Scientist: The target is the S-adenosylmethionine decarboxylase proenzyme from Persicobacter.

Target sequence: MNSFFPPKGKHLLLDLSNCTKPLLNDAAEVELILKQVAEESGATIVSSFIHQFKPVGVSGVIVIQESHLSIHTWPEEGFASFDFYSCGDSVDLEGSVERLVKAFEGEIHEMKIIDRGFVPSDHD

Starting minibinder: GQREKELHALNILLASWIDLYNRFVEKRKAAGNDGEKAAKIDEMLRKIAAQIEQVKAEIARLS

Computed backbone of the complex, before any changes:
């Protein structure tokens, strides 16, 4: 009920397919692109952390004020999964979809915006 | 400080991986007895689980 779930907010879940660019296995380029998307979406960046994982693939997070933008890639599948969580109204989640699709030159496989996070009145 | 910020980011990343794992568990259930599809999803689940363990290990090292 409580661990690391962020505060109540909206959560964009975006999966892209047919992302054949080498950048899916390039942690430095992924970090630069995600920072740009976050800033263009109205976010203020606090920090970032990108890992190059075994055997291949990139995962990382751009931490923004009380929210985040995360990515996980499967270069061998041409697949990238993003999650963009925003508390409050300052971040343009809809606009971020267009930015991510353009930057990774992918095809939307799945896109959802859902309510997530701690919901104290649900089951106290 | 910087160590605290890195730990915070790693915990967010861990939660993101766990959410992704759960999404693939649902996909695995939906695949049922389709052996080729199930095998592919099982491979993805193993990859995600390995990444979760790596992130946990990094959190432990920084704590």
């Amino acid at each position: 009920m409580n661990s690391f779930f962020p505060p109540k907010g909206k959560h964009l879940l975006l999966d892209l397919s047919n992302c054949t660019k080498p950048l899916l296995n390039d942690a430095a380029e992924v970090e630069l692109i995600l920072k740009q998307v976050a800033e263009e979406s109205g976010a203020t960046i606090v920090s970032s952390f990108i890992h190059q994982f075994k055997p291949v693939g990139v995962s990382g997070v751009i931490v923004i004020q009380e929210s985040h933008l995360s990515i996980h890639t499967w270069p061998e599948e041409g697949f990238a999964s993003f999650d963009f969580y925003s508390c409050g109204d300052s971040v343009d989640l809809e606009g971020s979809v267009e930015r991510l699709v353009k930057a990774f030159e992918g095809e939307i496989h799945e896109m959802k915006i859902i309510d997530r996070g701690f919901v104290p009145s649900d089951h106290d | 400080g910087q160590r605290e910020k890195e730990l915070h980011a790693l915990n967010i990343l861990l939660a993101s991986w766990i959410d992704l794992y759960n999404r693939f568990v649902e996909k695995r259930k939906a695949a049922g007895n389709d052996g080729e599809k199930a095998a592919k999803i099982d491979e993805m689940l193993r990859k995600i689980a390995a990444q979760i363990e790596q992130v946990k290990a990094e959190i432990a090292r920084l704590s």

All structures and outcomes here are computed predictions, not measurements.

Tell me what K47I+E58R does to affinity. The binder's K47 forms a salt bridge with target E76, while E58 has no steady contact.

Colleague: Predicted affinity falls, and the variant has no reliable pose. A greasy isoleucine may suit that acidic neighbor poorly, though E58R could contribute. The starting design remains the parent.

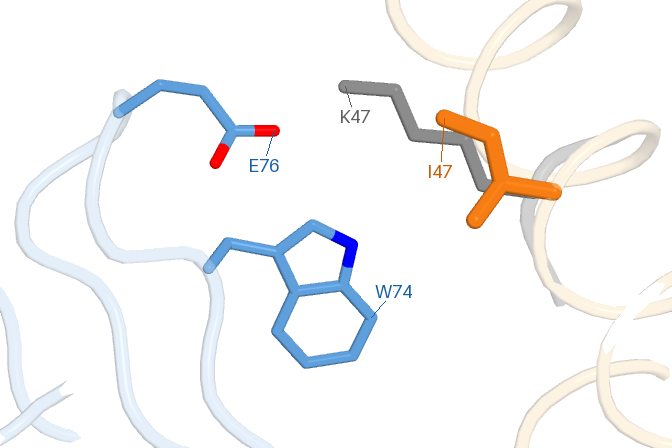
K47I overlaid on the parent's pose near target W74 and E76, with the old side chain gray, the new orange and target residues blue. These views use one predicted model apiece and draw its polar contacts as dashes; the text goes by what most predictions agree on, which may be fewer bonds.

Scientist: Does L20I+K47M hurt binding? L20 rests against target H72, W74 and S81, and K47 pairs with E76.

Colleague: Yes, predicted binding suffers, and the placement is uncertain. Position 47 again turns nonpolar, and isoleucine's branching near the backbone may fit less well than leucine.

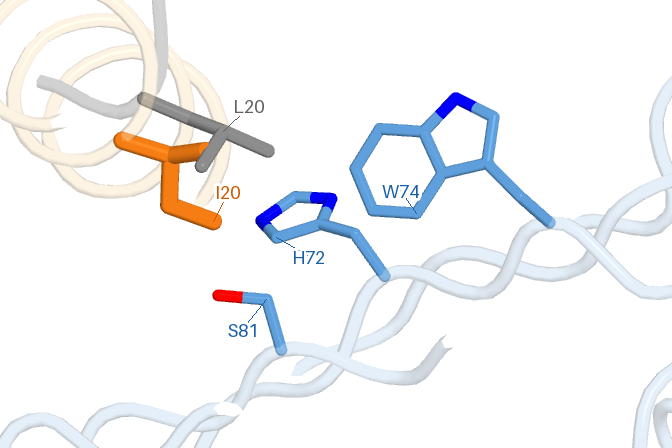
L20I beside target H72, W74 and S81.

Scientist: Judge K40Y+E58N: does binding drop? K40 bridges to target E77, and E58 has no regular partner.

Colleague: It is predicted to drop, with no dependable pose. Tyrosine cannot supply the positive charge facing E77, which may be why.

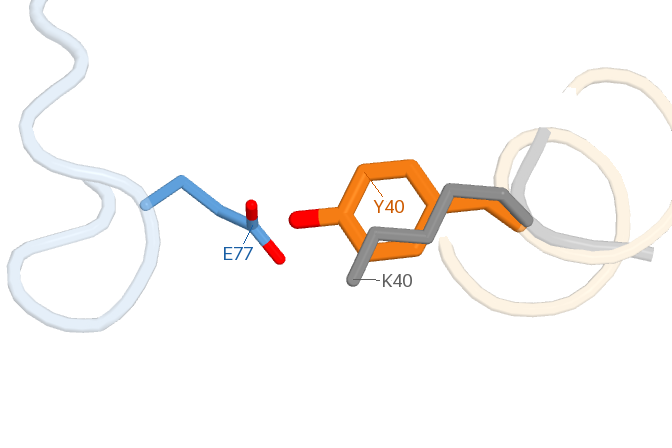
K40Y overlaid on the parent's pose near target E77.

Scientist: What does L10I+L13K do? These binder leucines lie against target F49 and S59/G60, respectively.

Colleague: It lowers modelled affinity and leaves the binding mode unresolved. I suspect the cost of burying lysine's charge against an uncharged strand.

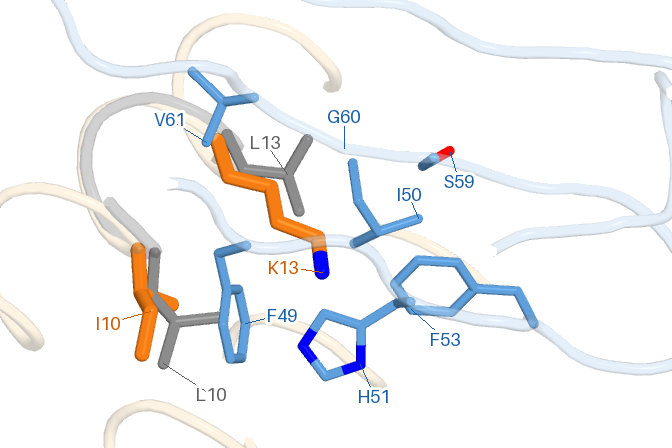
L10I+L13K overlaid on the parent's pose near target F49, S59 and G60.

Scientist: Does K27A+K40A hurt? The lysines pair with target E110 and E77, respectively.

Colleague: Yes, predicted binding is far weaker, without a convincing pose. Alanine can form neither salt bridge, so two electrostatic anchors probably go at once.

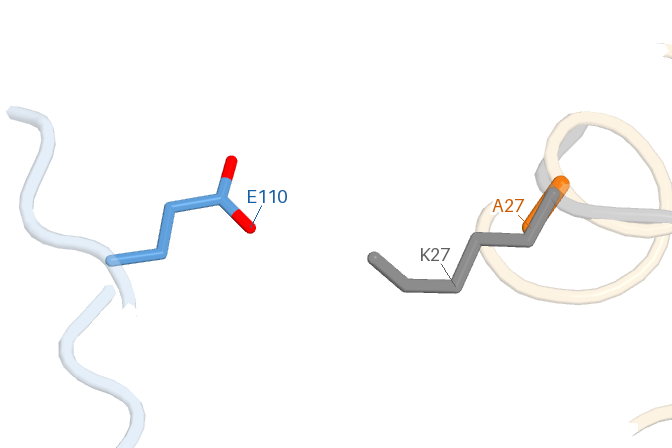
K27A overlaid on the parent's pose near target E110.

Scientist: Judge L13A+D19S. The binder's L13 covers target S59 and G60, and D19 bridges to target R116.

Colleague: Computed binding drops, and no clear pose emerges. Alanine may leave a hollow over the strand, while serine gives up a charge pair.

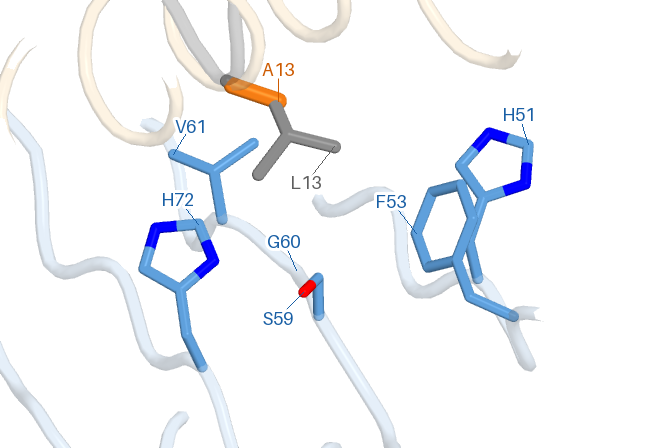
L13A overlaid on the parent's pose near target S59, G60 and H72.

Scientist: Tell me about A9E+S16A. A9 touches target F49, and S16 hydrogen-bonds to target H72 and D83.

Colleague: Expected affinity goes down, with the docking in doubt. Putting a charge beside an aromatic ring and removing a bonding hydroxyl could each be costly.

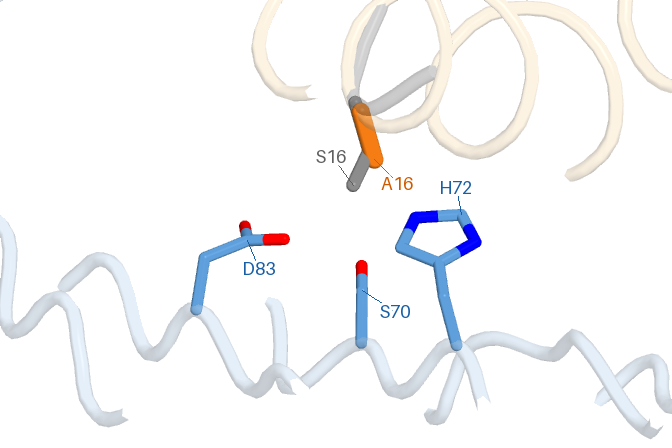
S16A overlaid on the parent's pose near target H72 and D83.

Scientist: Does K5L+A9F hurt? K5 has no lasting contact, and A9 sits against target F49.

Colleague: Yes, in the prediction, and the pose is unreliable. Phenylalanine may be too bulky where alanine fits.

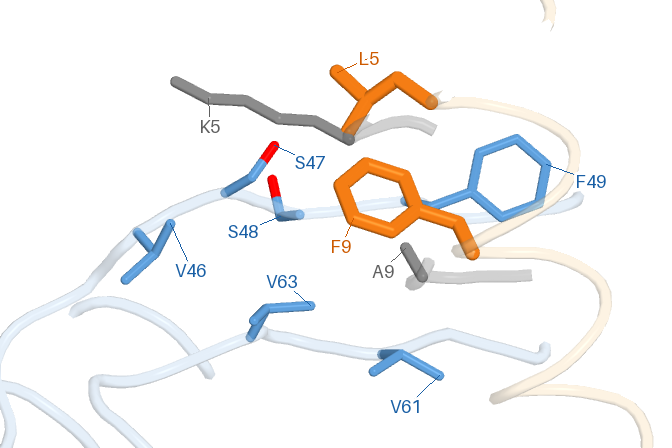
K5L+A9F near target F49, V61 and V63.

Scientist: Does binding drop with I12L+S16A? I12 nestles against target V61, V63 and H68, and S16 bonds to H72 and D83.

Colleague: Yes, modelled binding drops, with no settled pose. Both variants lacking the hydroxyl at 16 fare worse, suggesting it matters, though neither isolates it.

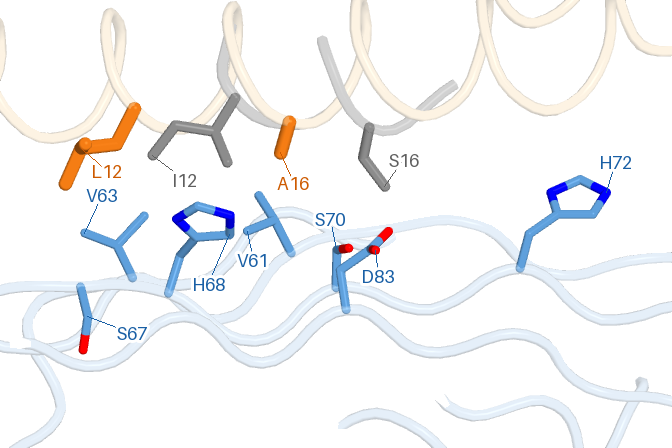
I12L+S16A near target V61, H68, H72 and D83.

Scientist: What does L13K+K47I do? In the parent, those positions meet target S59/G60 and E76.

Colleague: It sharply lowers predicted affinity, and the variant cannot be placed with confidence. Plausibly, charge lands where a nonpolar group belongs and vanishes where it is useful.

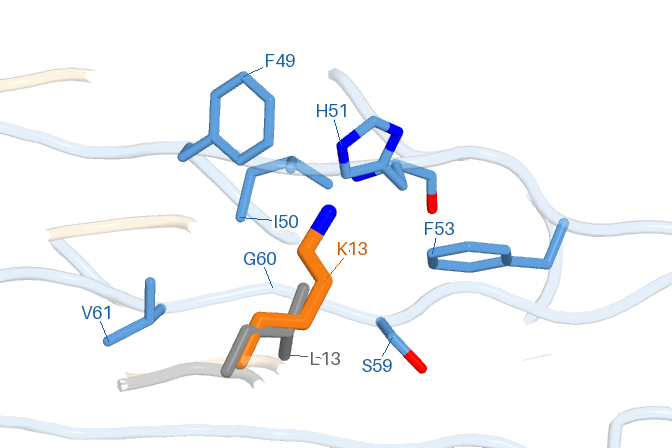
L13K overlaid on the parent's pose near target F49, S59 and G60.

Scientist: Does E43R+M44R hurt? E43 has no steady partner, and M44 leans on target W74.

Colleague: No, it helps predicted binding, and this becomes the parent. R44 touches target W74 and F79 and bridges to E77, while the binder's K47 gains a hydrogen bond to the target's T73 backbone. R43 makes no steady contact, but the added positive charge probably suits this acidic patch.

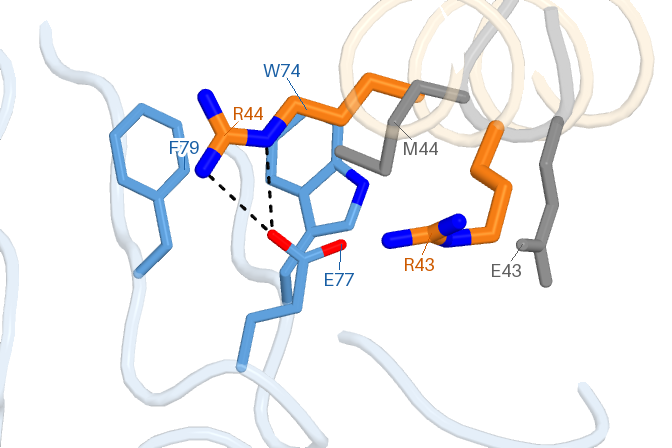
E43R+M44R near target W74, E77 and F79.

Scientist: Judge W17L+Q51R. W17 contacts target S59, H72 and W74, and Q51 touches target F53.

Colleague: Predicted binding climbs greatly, and both changes carry forward. L17 keeps H72 and W74. R51 lies against F53 and W74, hydrogen-bonding to S59 and the T73 backbone. The smaller leucine may make room for arginine to reach the strands. The binder's R43 also now bridges to target E77, although S16 loses its bond to D83.

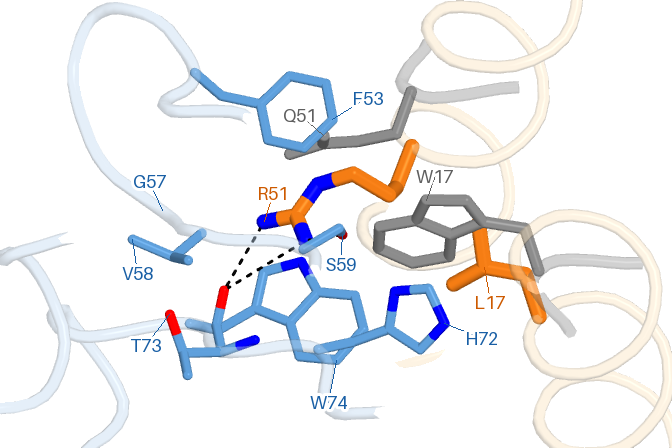
W17L+Q51R near target F53, S59, H72, T73 and W74.

Scientist: Tell me what S16T+R44M does. S16 bonds to target H72, while R44 pairs with target E77 and touches F79.

Colleague: It raises computed affinity, giving a new parent. T16 keeps the H72 bond and adds contact with target D83, and the restored methionine covers W74, E77 and F79. With the binder's R43 and now K47 bridging to E77, a charge at 44 may be unnecessary. Neither change can be credited alone.

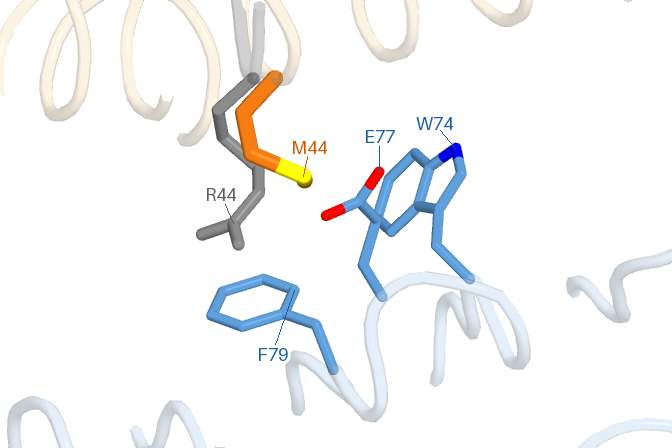
R44M against target W74, E77 and F79.

Scientist: Does A9G+M44Q hurt? A9 touches target F49, and M44 spans target W74, E77 and F79.

Colleague: Yes, modelled binding weakens. G9 only grazes target V61, and Q44 hardly meets methionine's partners. Thinner packing is a likely cause, and glycine can also destabilize a helix.

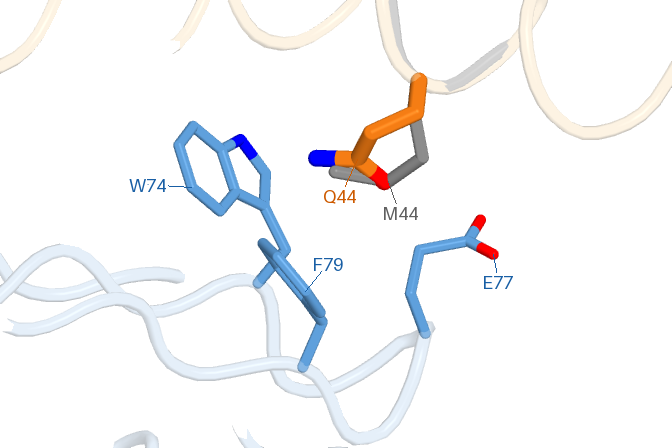
M44Q near target W74, E77 and F79.

Scientist: Judge R23F+M44A. R23 bridges to target D15 and E110, and M44 lies on W74, E77 and F79.

Colleague: Binding is predicted to drop. F23 touches target E110 and K112 but cannot form salt bridges, and A44 has no steady contact. Either loss could explain it.

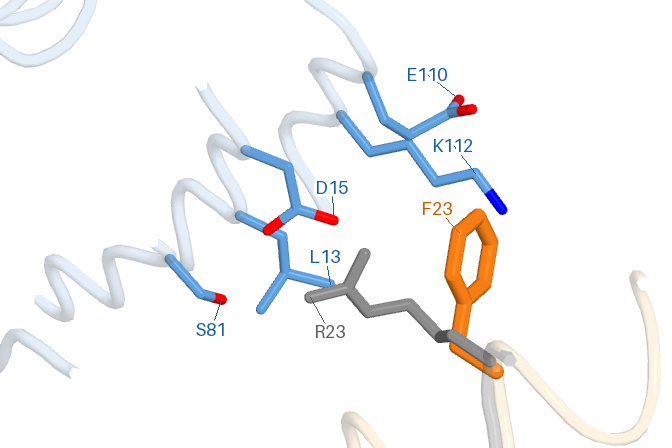
R23F near target D15, E110 and K112.

Scientist: What does R43K+K47N do? R43 pairs with target E77, while K47 pairs with E76 and E77 and touches W74.

Colleague: It leaves predicted affinity about the same, so the parent stays. K43 keeps the salt bridge, and N47 touches W74 and hydrogen-bonds to E77. In this parent, a polar group at 47 seems sufficient.

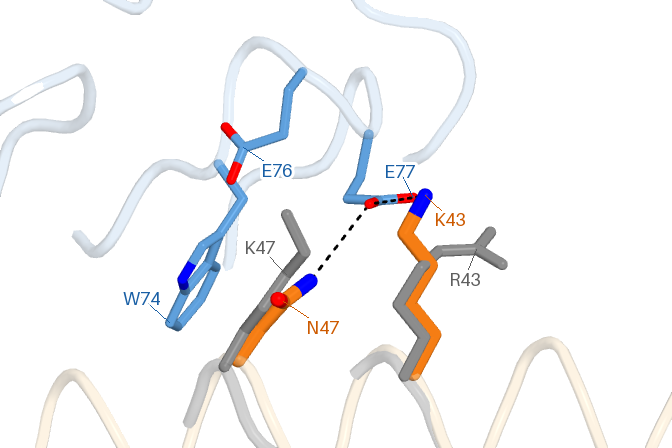
R43K+K47N near target W74, E76 and E77.

Scientist: Does L13F+L20Y hurt? The binder's L13 contacts target F49, S59, G60 and H72, and L20 contacts W74 and S81.

Colleague: Yes, expected binding declines. Both rings keep those partners, with F13 adding target V61 and Y20 adding target D15. Elsewhere, the binder's K27 loses a hydrogen bond to target H109, and M44 loses F79. The contacts don't clearly explain the decline, though bulkier rings may shift the helices.

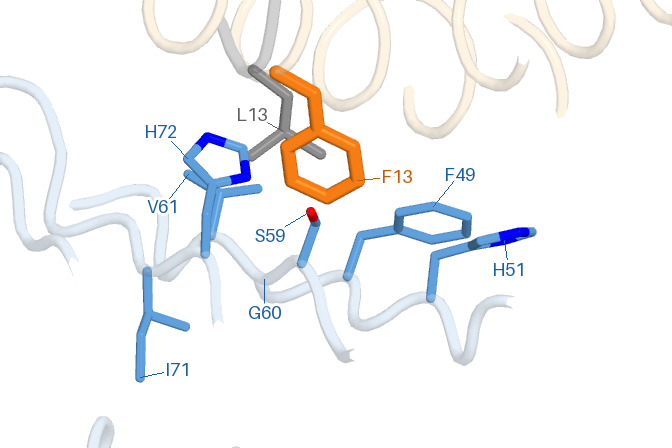
L13F near target F49, S59, G60, V61 and H72.

Scientist: Which design is best overall?

Colleague: The one carrying S16T+W17L+E43R+Q51R, with methionine back at 44. It has a confidently modelled interface and is predicted to bind far better than the start.

Final sequence: GQREKELHALNILLATLIDLYNRFVEKRKAAGNDGEKAAKIDRMLRKIAARIEQVKAEIARLS

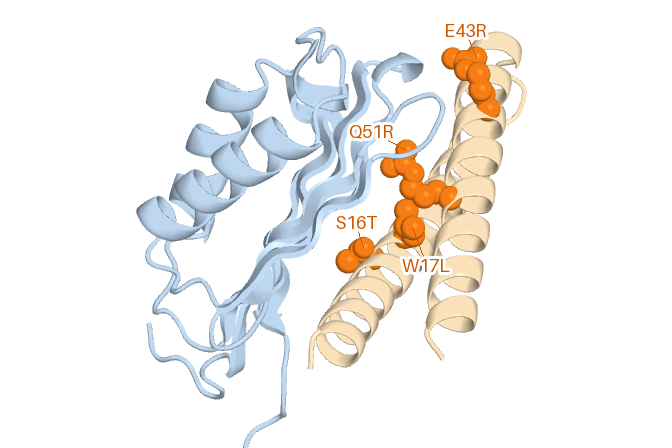
The final complex, with the target pale blue, the binder pale orange and side chains that differ from the start as orange spheres.

Scientist: So what does this target want from a binder?

Colleague: The changes come in pairs, so single-position preferences are inferences. On the first helix, the predictions favor modest nonpolar side chains against the target's strands: alanine at 9 by F49, isoleucine at 12 by V61 and H68, and leucines at 13, 17 and 20 across G60, H72 and W74. Position 16 appears to need a hydroxyl for target H72, and positive charges at 23 and 27 suit target D15 and E110.

On the second helix, they favor methionine at 44 over target W74 and F79, and arginine at 51 reaching target F53, S59 and the T73 backbone. Target E76 and E77 suit positive charges around binder positions 40 and 43, and a positive or polar residue at 47.

They disfavor lysine or alanine at 13, aromatic rings at 9, 13 and 20, glutamate or glycine at 9, glutamine or alanine at 44, and nonpolar replacements for the basic residues facing the target's acids.